# Nanobody mutations against a Bacillota DUF2007 protein

The nanobody covers a surface made of two helices, the edge of a strand and the C-terminal tail of its target, a DUF2007 domain-containing protein from Bacillota. All structures and binding changes described here are computational predictions rather than observations.

Target sequence: MSGDEKGNRPVVIASFLDPNEAHIFRGMLESEGIEAFVYHERSATIMPITISGVQVAVREKDLDIARSLLEEIRSG

Starting nanobody: QVQLQESGGGLVQAGGSLRLSCAASGTTVSRNTMGWYRQAPGKEREFVAAIYRDGSTEYADSVKGRFTISRDNAKNTVYLQMNSLKPEDTAVYYCAVIRLGPSGRGLYYYWGQGTQVTVSS

Predicted structure:
């Protein structure tokens, strides 16, 4: 059967009200070799999305590694 | 408990250089994302530079090419080399440990005490 692209879909793992903080978090992930995607809910003046500010996602295949990193760098 | 102590600030003429230091205790600088922020009178605290766990660095556009963040893991210390200083760089400079906040919402910071940098024209 043909190859399966499951595991390549972005999965949101964190959200930020401040876009600058999302940028820093993306840098944290990428410094560990994890590709990160930043979704801005509102970059145009006519996009009335009211769900949380800026989302950071990783590919599904990286989710377990990303969660382990989050536990390691997160303070209790 | 995490403690950060900045030093190296002072008064300098425009075009000059300063090197700030941030000595850390209660944490290991090489195991964390470390940053420098600054706050000028009447303004919000703003990002200046970060050094990530793998040693890669990031800078605010306003300081890129003039400032360099680095660390000395043996001394558990982070540095900010500031060259070609301008009066607009005048601020209190803060060292920070940067972590993800609870429930993946926002970042969480451990701040130092700050060191004053004043650039005269």
């Amino acid at each position: 059967m043909s190859g399966d692209e499951k595991g390549n879909r972005p999965v949101v793992i964190a959200s930020f009200l401040d876009p600058n903080e999302a940028h820093i978090f993306r840098g944290m992930l990428e410094s560990e070799g994890i590709e990160a995607f930043v979704y801005h809910e509102r970059s145009a003046t006519i996009m009335p999305i009211t769900i949380s500010g800026v989302q950071v996602a990783v590919r599904e295949k990286d989710l377990d590694i990303a969660r382990s990193l989050l536990e390691e760098i997160r303070s209790g | 408990q995490v403690q950060l102590q900045e030093s190296g600030g002072g008064l300098v003429q425009a075009g000059g250089s300063l090197r700030l230091s941030c000595a850390a205790s209660g944490t290991t600088v090489s195991r964390n994302t470390m940053g420098w922020y600054r706050q000028a009178p009447g303004k919000e605290r703003e990002f200046v530079a970060a050094i990530y766990r793998d040693g890669s660095t990031e800078y605010a556009d306003s300081v890129k090419g003039r400032f360099t963040i680095s660390r000395d893991n043996a001394k558990n210390t982070v540095y900010l080399q500031m060259n070609s200083l301008k009066p607009e760089d005048t601020a209190v400079y803060y060292c920070a440990v940067i972590r993800l906040g609870p429930s993946g919402r926002g970042l969480y910071y451990y701040w130092g005490q700050g060191t004053q940098v004043t650039v005269s024209s």

Numbering runs sequentially along each chain rather than following an antibody scheme. At the start, the nanobody's CDR2 lies along the target helix bearing H23, I24, M28 and S31, while CDR3 reaches strand residues S15 and F16 and the second helix at L70 and I73. Each variant is built on and compared with the baseline, the best design so far.

## 1. G101R

G101R, in CDR3, gives a predicted gain and becomes the baseline. The glycine only grazes target R74, and the arginine finds no lasting partner. Binder L100 and P102 do acquire contacts with target A14 and R74, respectively, so any benefit is probably indirect.

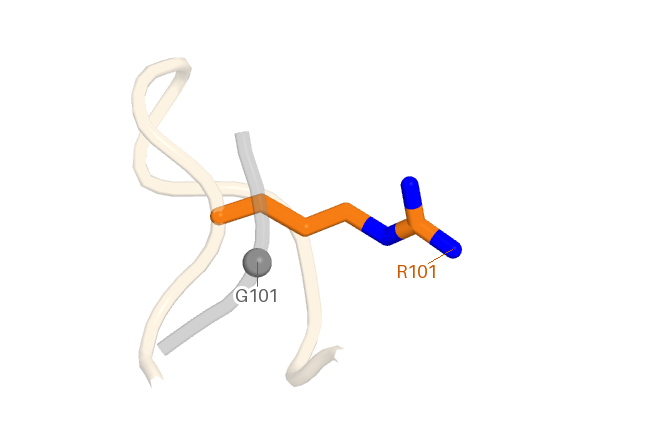
G101R, with the old residue in gray and the new in orange; target residues, blue in these close-ups, are too distant to appear here. Each close-up shows one of several predicted models, with close polar atoms joined by dashes; the description keeps to bonds found in a majority of the models.

## 2. R53T

R53T in CDR2 results in a predicted loss. Arginine forms salt bridges with target E32 and E72, whereas threonine hydrogen-bonds to S31 and E32. Binder E58 also loses its hold on target H23. A short, neutral side chain appears to be a poor substitute beside these acidic residues.

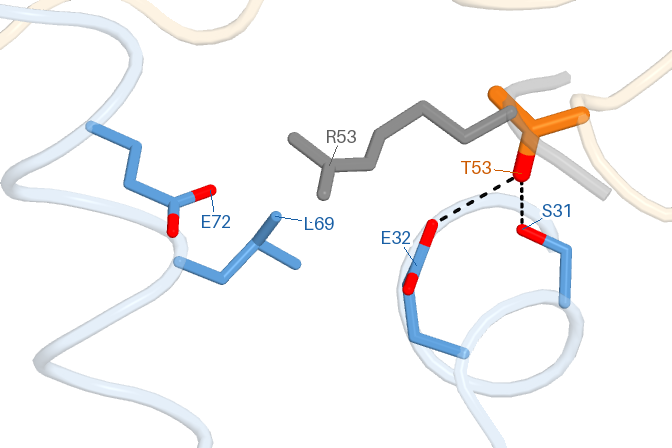
R53T with target S31, E32, L69 and E72.

## 3. E58L

A predicted gain follows from E58L in CDR2, and the mutation is carried forward. Glutamate touches and hydrogen-bonds to target H23; leucine gives up the bond but rests against both H23 and I24. Extra nonpolar contact plausibly outweighs a polar bond for which water competes.

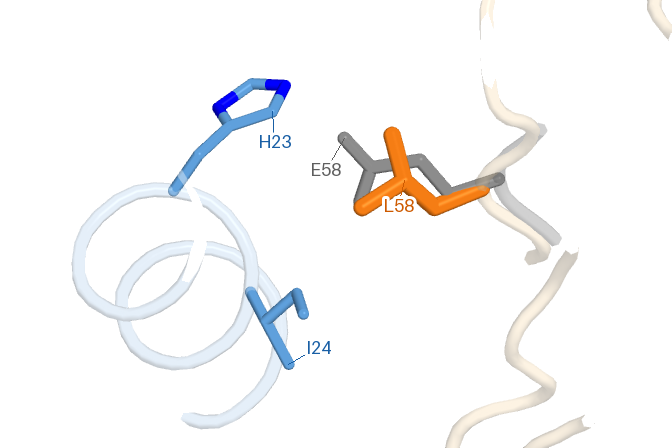
E58L with target H23 and I24.

## 4. Y52V

Y52V, also in CDR2, produces a large predicted loss. In the baseline, tyrosine lies across target G27, M28 and S31 and hydrogen-bonds to the I24 backbone. Valine keeps only G27 and S31, and CDR3 loses backbone bonds to target S15 and I73. Valine seems too small to cover this stretch of helix.

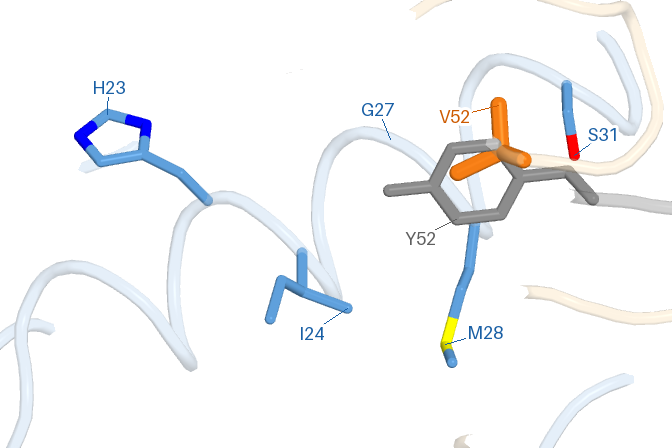
Y52V with target H23, I24, G27, M28 and S31.

## 5. G104V

For G104V in CDR3, the predicted loss is large. Glycine makes a backbone-to-backbone hydrogen bond with target S15, while valine only brushes the strand, L70 and R74. Binder G106 loses its own bond to S15 too. Branching close to the backbone may keep the loop from settling against the strand.

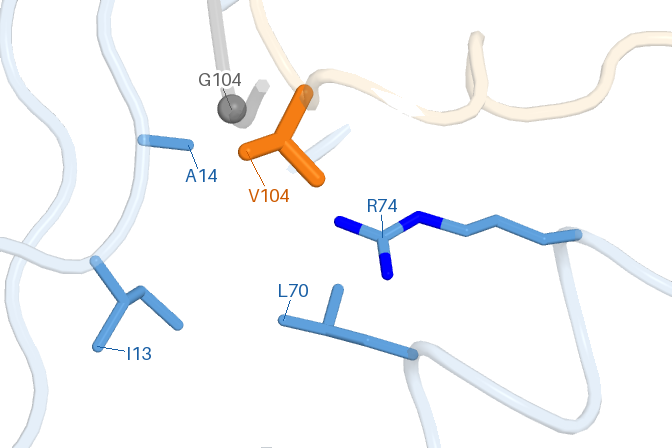
G104V with target I13, A14, L70 and R74.

## 6. G106P

G106P, further along CDR3, leads to a predicted loss. Proline touches target F16 but lacks glycine's backbone bond to S15. Binder L100 gives up target A14 and F16 while picking up M28. Proline's rigid ring and missing amide hydrogen probably suit this backbone pairing poorly.

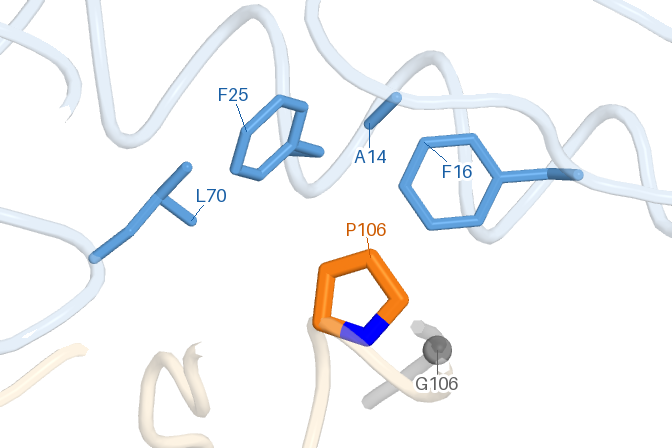
G106P with target A14, F16, F25 and L70, the old binder overlaid on the new pose.

## 7. G104A

G104A leaves predicted binding essentially unchanged, and the baseline stands. Alanine preserves glycine's backbone bond to target S15 and adds contact with A14. The position apparently has room for a methyl group, though that contact brings no clear benefit.

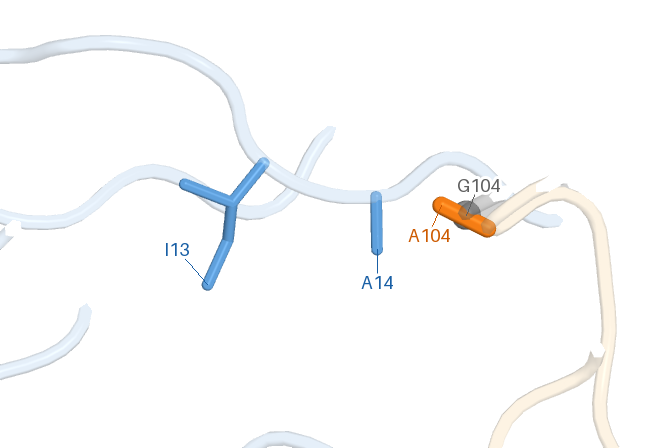
G104A with target I13 and A14.

## 8. G104P

With G104P comes a large predicted loss. Proline has no stable contact with the target, and the S15 backbone bonds from both binder positions 104 and 106 disappear. Binder R105 also ends up near the like-charged target R67. As with valine, the loop seems unable to stay paired with the strand.

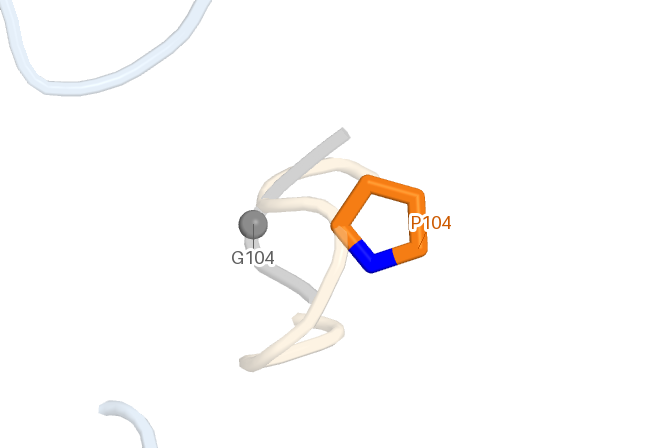
G104P, the old binder overlaid on the new pose, with no target residue near enough to draw.

## 9. G106T

G106T incurs a large predicted loss. Glycine's backbone bond to target S15 gives way to marginal contact with F16 and E21, and binder R99 loses its bond to the target I73 backbone. Threonine has the amide hydrogen that proline lacks, so the difficulty may be space or backbone shape.

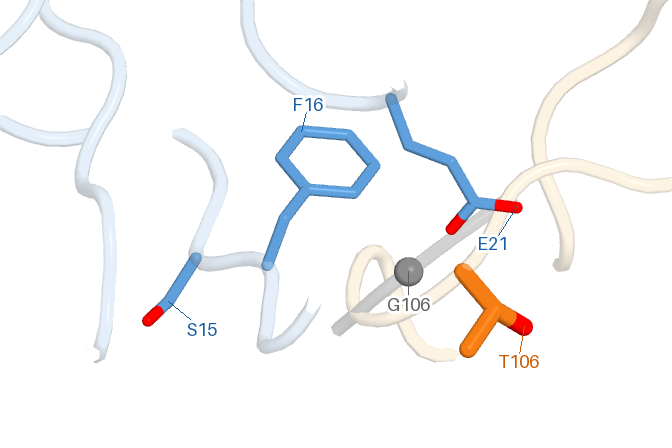
G106T with target S15, F16 and E21.

## 10. G104N

G104N yields a predicted gain and joins G101R and E58L in the baseline. Asparagine retains glycine's backbone bond to target S15, touches A14, and hydrogen-bonds to R74 and the I13 backbone. Binder R99 and L100 gain bonds to the target backbone at E72 and I73, respectively. Since alanine also reaches A14 without benefit, the added hydrogen bonds are the likelier explanation.

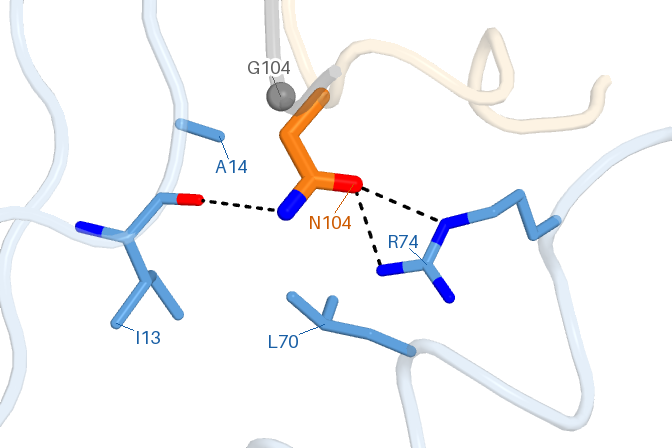
G104N with target I13, A14, L70 and R74.

## 11. Y52F

The conservative mutation Y52F carries a predicted loss. Phenylalanine lies against target I24, G27 and M28 but lacks tyrosine's I24 backbone bond and S31 contact. Binder R99 also loses bonds to target E72 and I73. The outcome is milder than with valine, suggesting that ring and hydroxyl both contribute.

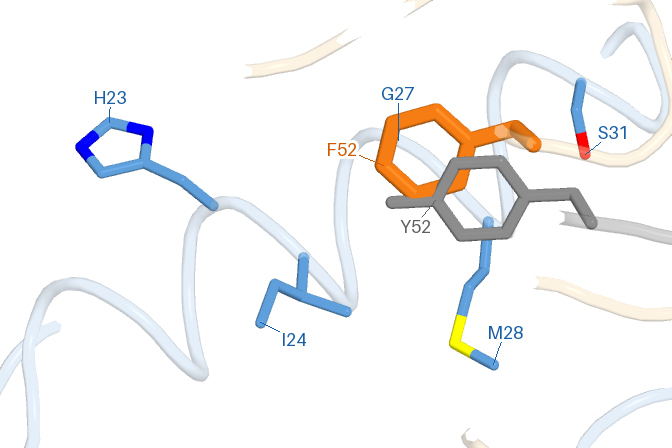
Y52F with target H23, I24, G27, M28 and S31.

## 12. G106S

A large predicted loss accompanies G106S. Serine merely skims target F16 and forfeits glycine's backbone bond to S15, while binder R99 loses its bonds to the target backbone from E72 to R74. Even a small side chain appears to disturb the loop here, which points to a need for glycine's compactness or flexibility.

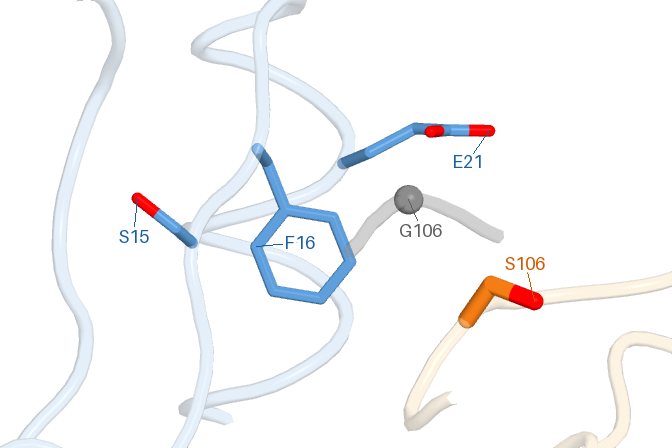
G106S with target S15, F16 and E21.

## 13. R101G

Reverting with R101G makes no appreciable predicted difference, so arginine stays. Arginine is only loosely in touch with target R74 and S75, and glycine with R74. Binder R99 and P102 lose hydrogen bonds to R74 without evident cost. The earlier advantage of arginine is not seen in this background, and the contacts do not explain why.

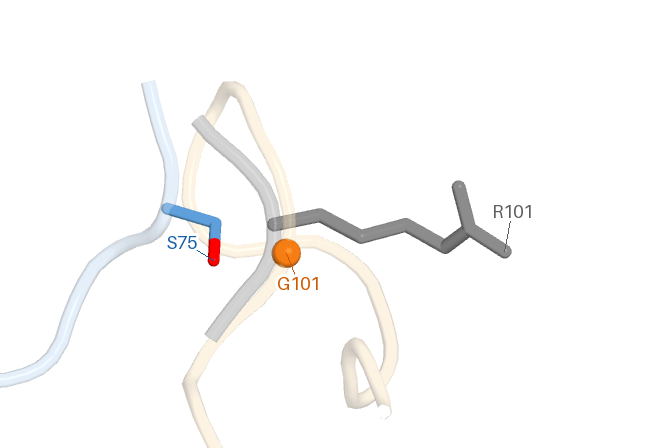
R101G with target S75.

## 14. D54S

D54S in CDR2 is predicted to be neutral and is not adopted. Aspartate and serine both sit against target S31, and contact with target R74 passes from binder P102 to L100. The negative charge seems dispensable at this position.

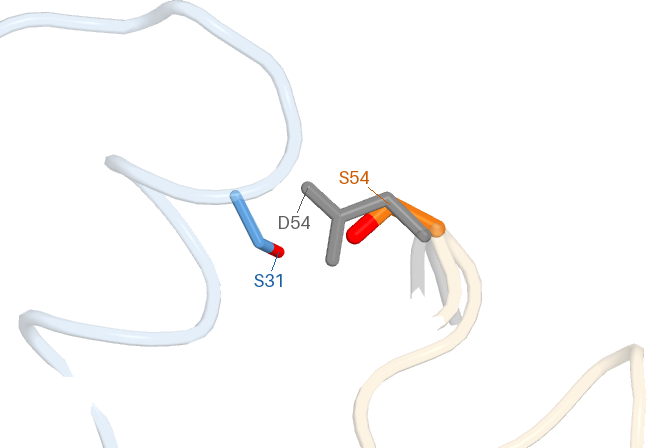
D54S with target S31.

## 15. Y52D

Y52D causes a large predicted loss. Aspartate replaces tyrosine's broad helix contact and backbone bond with a faint touch on target G27. The nanobody shifts, breaking the salt bridge from its R53 to target E72 and the contact from its L58 to target I24. A short, charged side chain probably cannot cover this largely nonpolar patch.

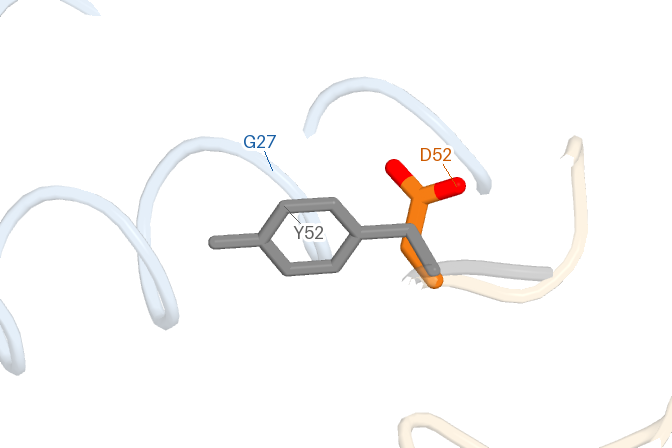
Y52D with target G27, the old binder overlaid on the new pose.

## 16. R31K

Predicted binding holds steady with R31K in the binder's CDR1, and the baseline is retained. Neither arginine nor lysine makes persistent contact with the target, consistent with an exchange of similar charges outside the interface.

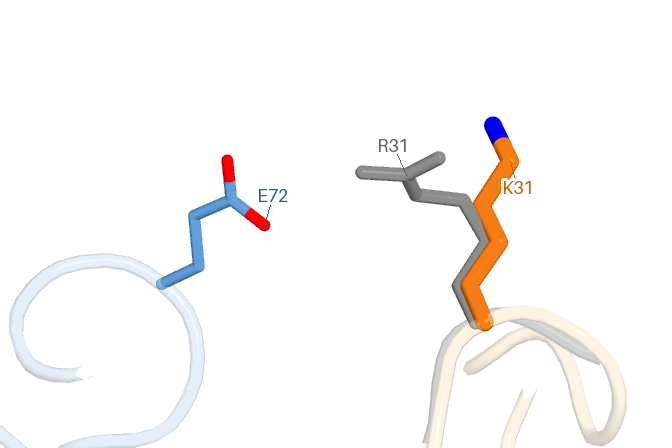
R31K with target E72.

## The resulting design

The best design combines G101R, E58L and G104N. It shows a large predicted gain over the starting nanobody, and its interface is modelled with confidence.

Final nanobody: QVQLQESGGGLVQAGGSLRLSCAASGTTVSRNTMGWYRQAPGKEREFVAAIYRDGSTLYADSVKGRFTISRDNAKNTVYLQMNSLKPEDTAVYYCAVIRLRPSNRGLYYYWGQGTQVTVSS

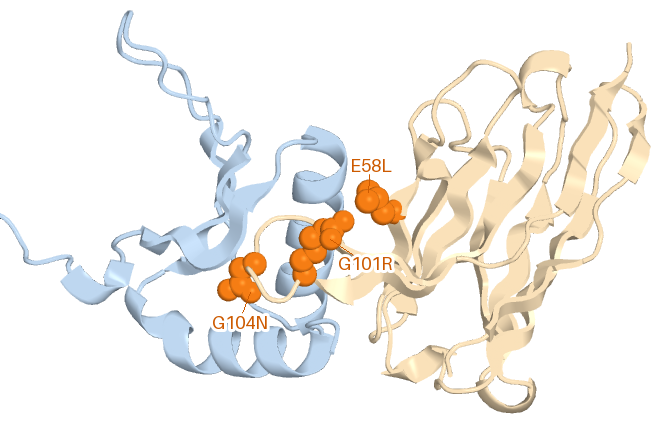
The final complex, with the target in pale blue, the binder in pale orange and side chains that differ from the start as orange spheres.

## What the target favors

Along the first helix, the predictions favor tyrosine at binder position 52, covering target G27, M28 and S31 and bonding to the I24 backbone. They prefer a positive arginine at 53 for target E32 and E72, and a nonpolar leucine at 58 for target H23 and I24.

At the strand edge, they favor backbone pairing with target S15 from binder positions 104 and 106. Glycine is preferred to every replacement tried at 106. Position 104 tolerates glycine or alanine but does best with asparagine, which links the strand to target R74.

Binder L100 and L107 supply hydrophobic contact around target F16, and binder R99 bonds to the target backbone from E72 to R74, although none of the three is tested by mutation. Binder positions 31, 54 and, in the final background, 101 accept the substitutions tried.

The predictions argue against valine or proline at 104, proline, threonine or serine at 106, trading away the charge at 53, and removing either the ring or the hydroxyl of binder Y52.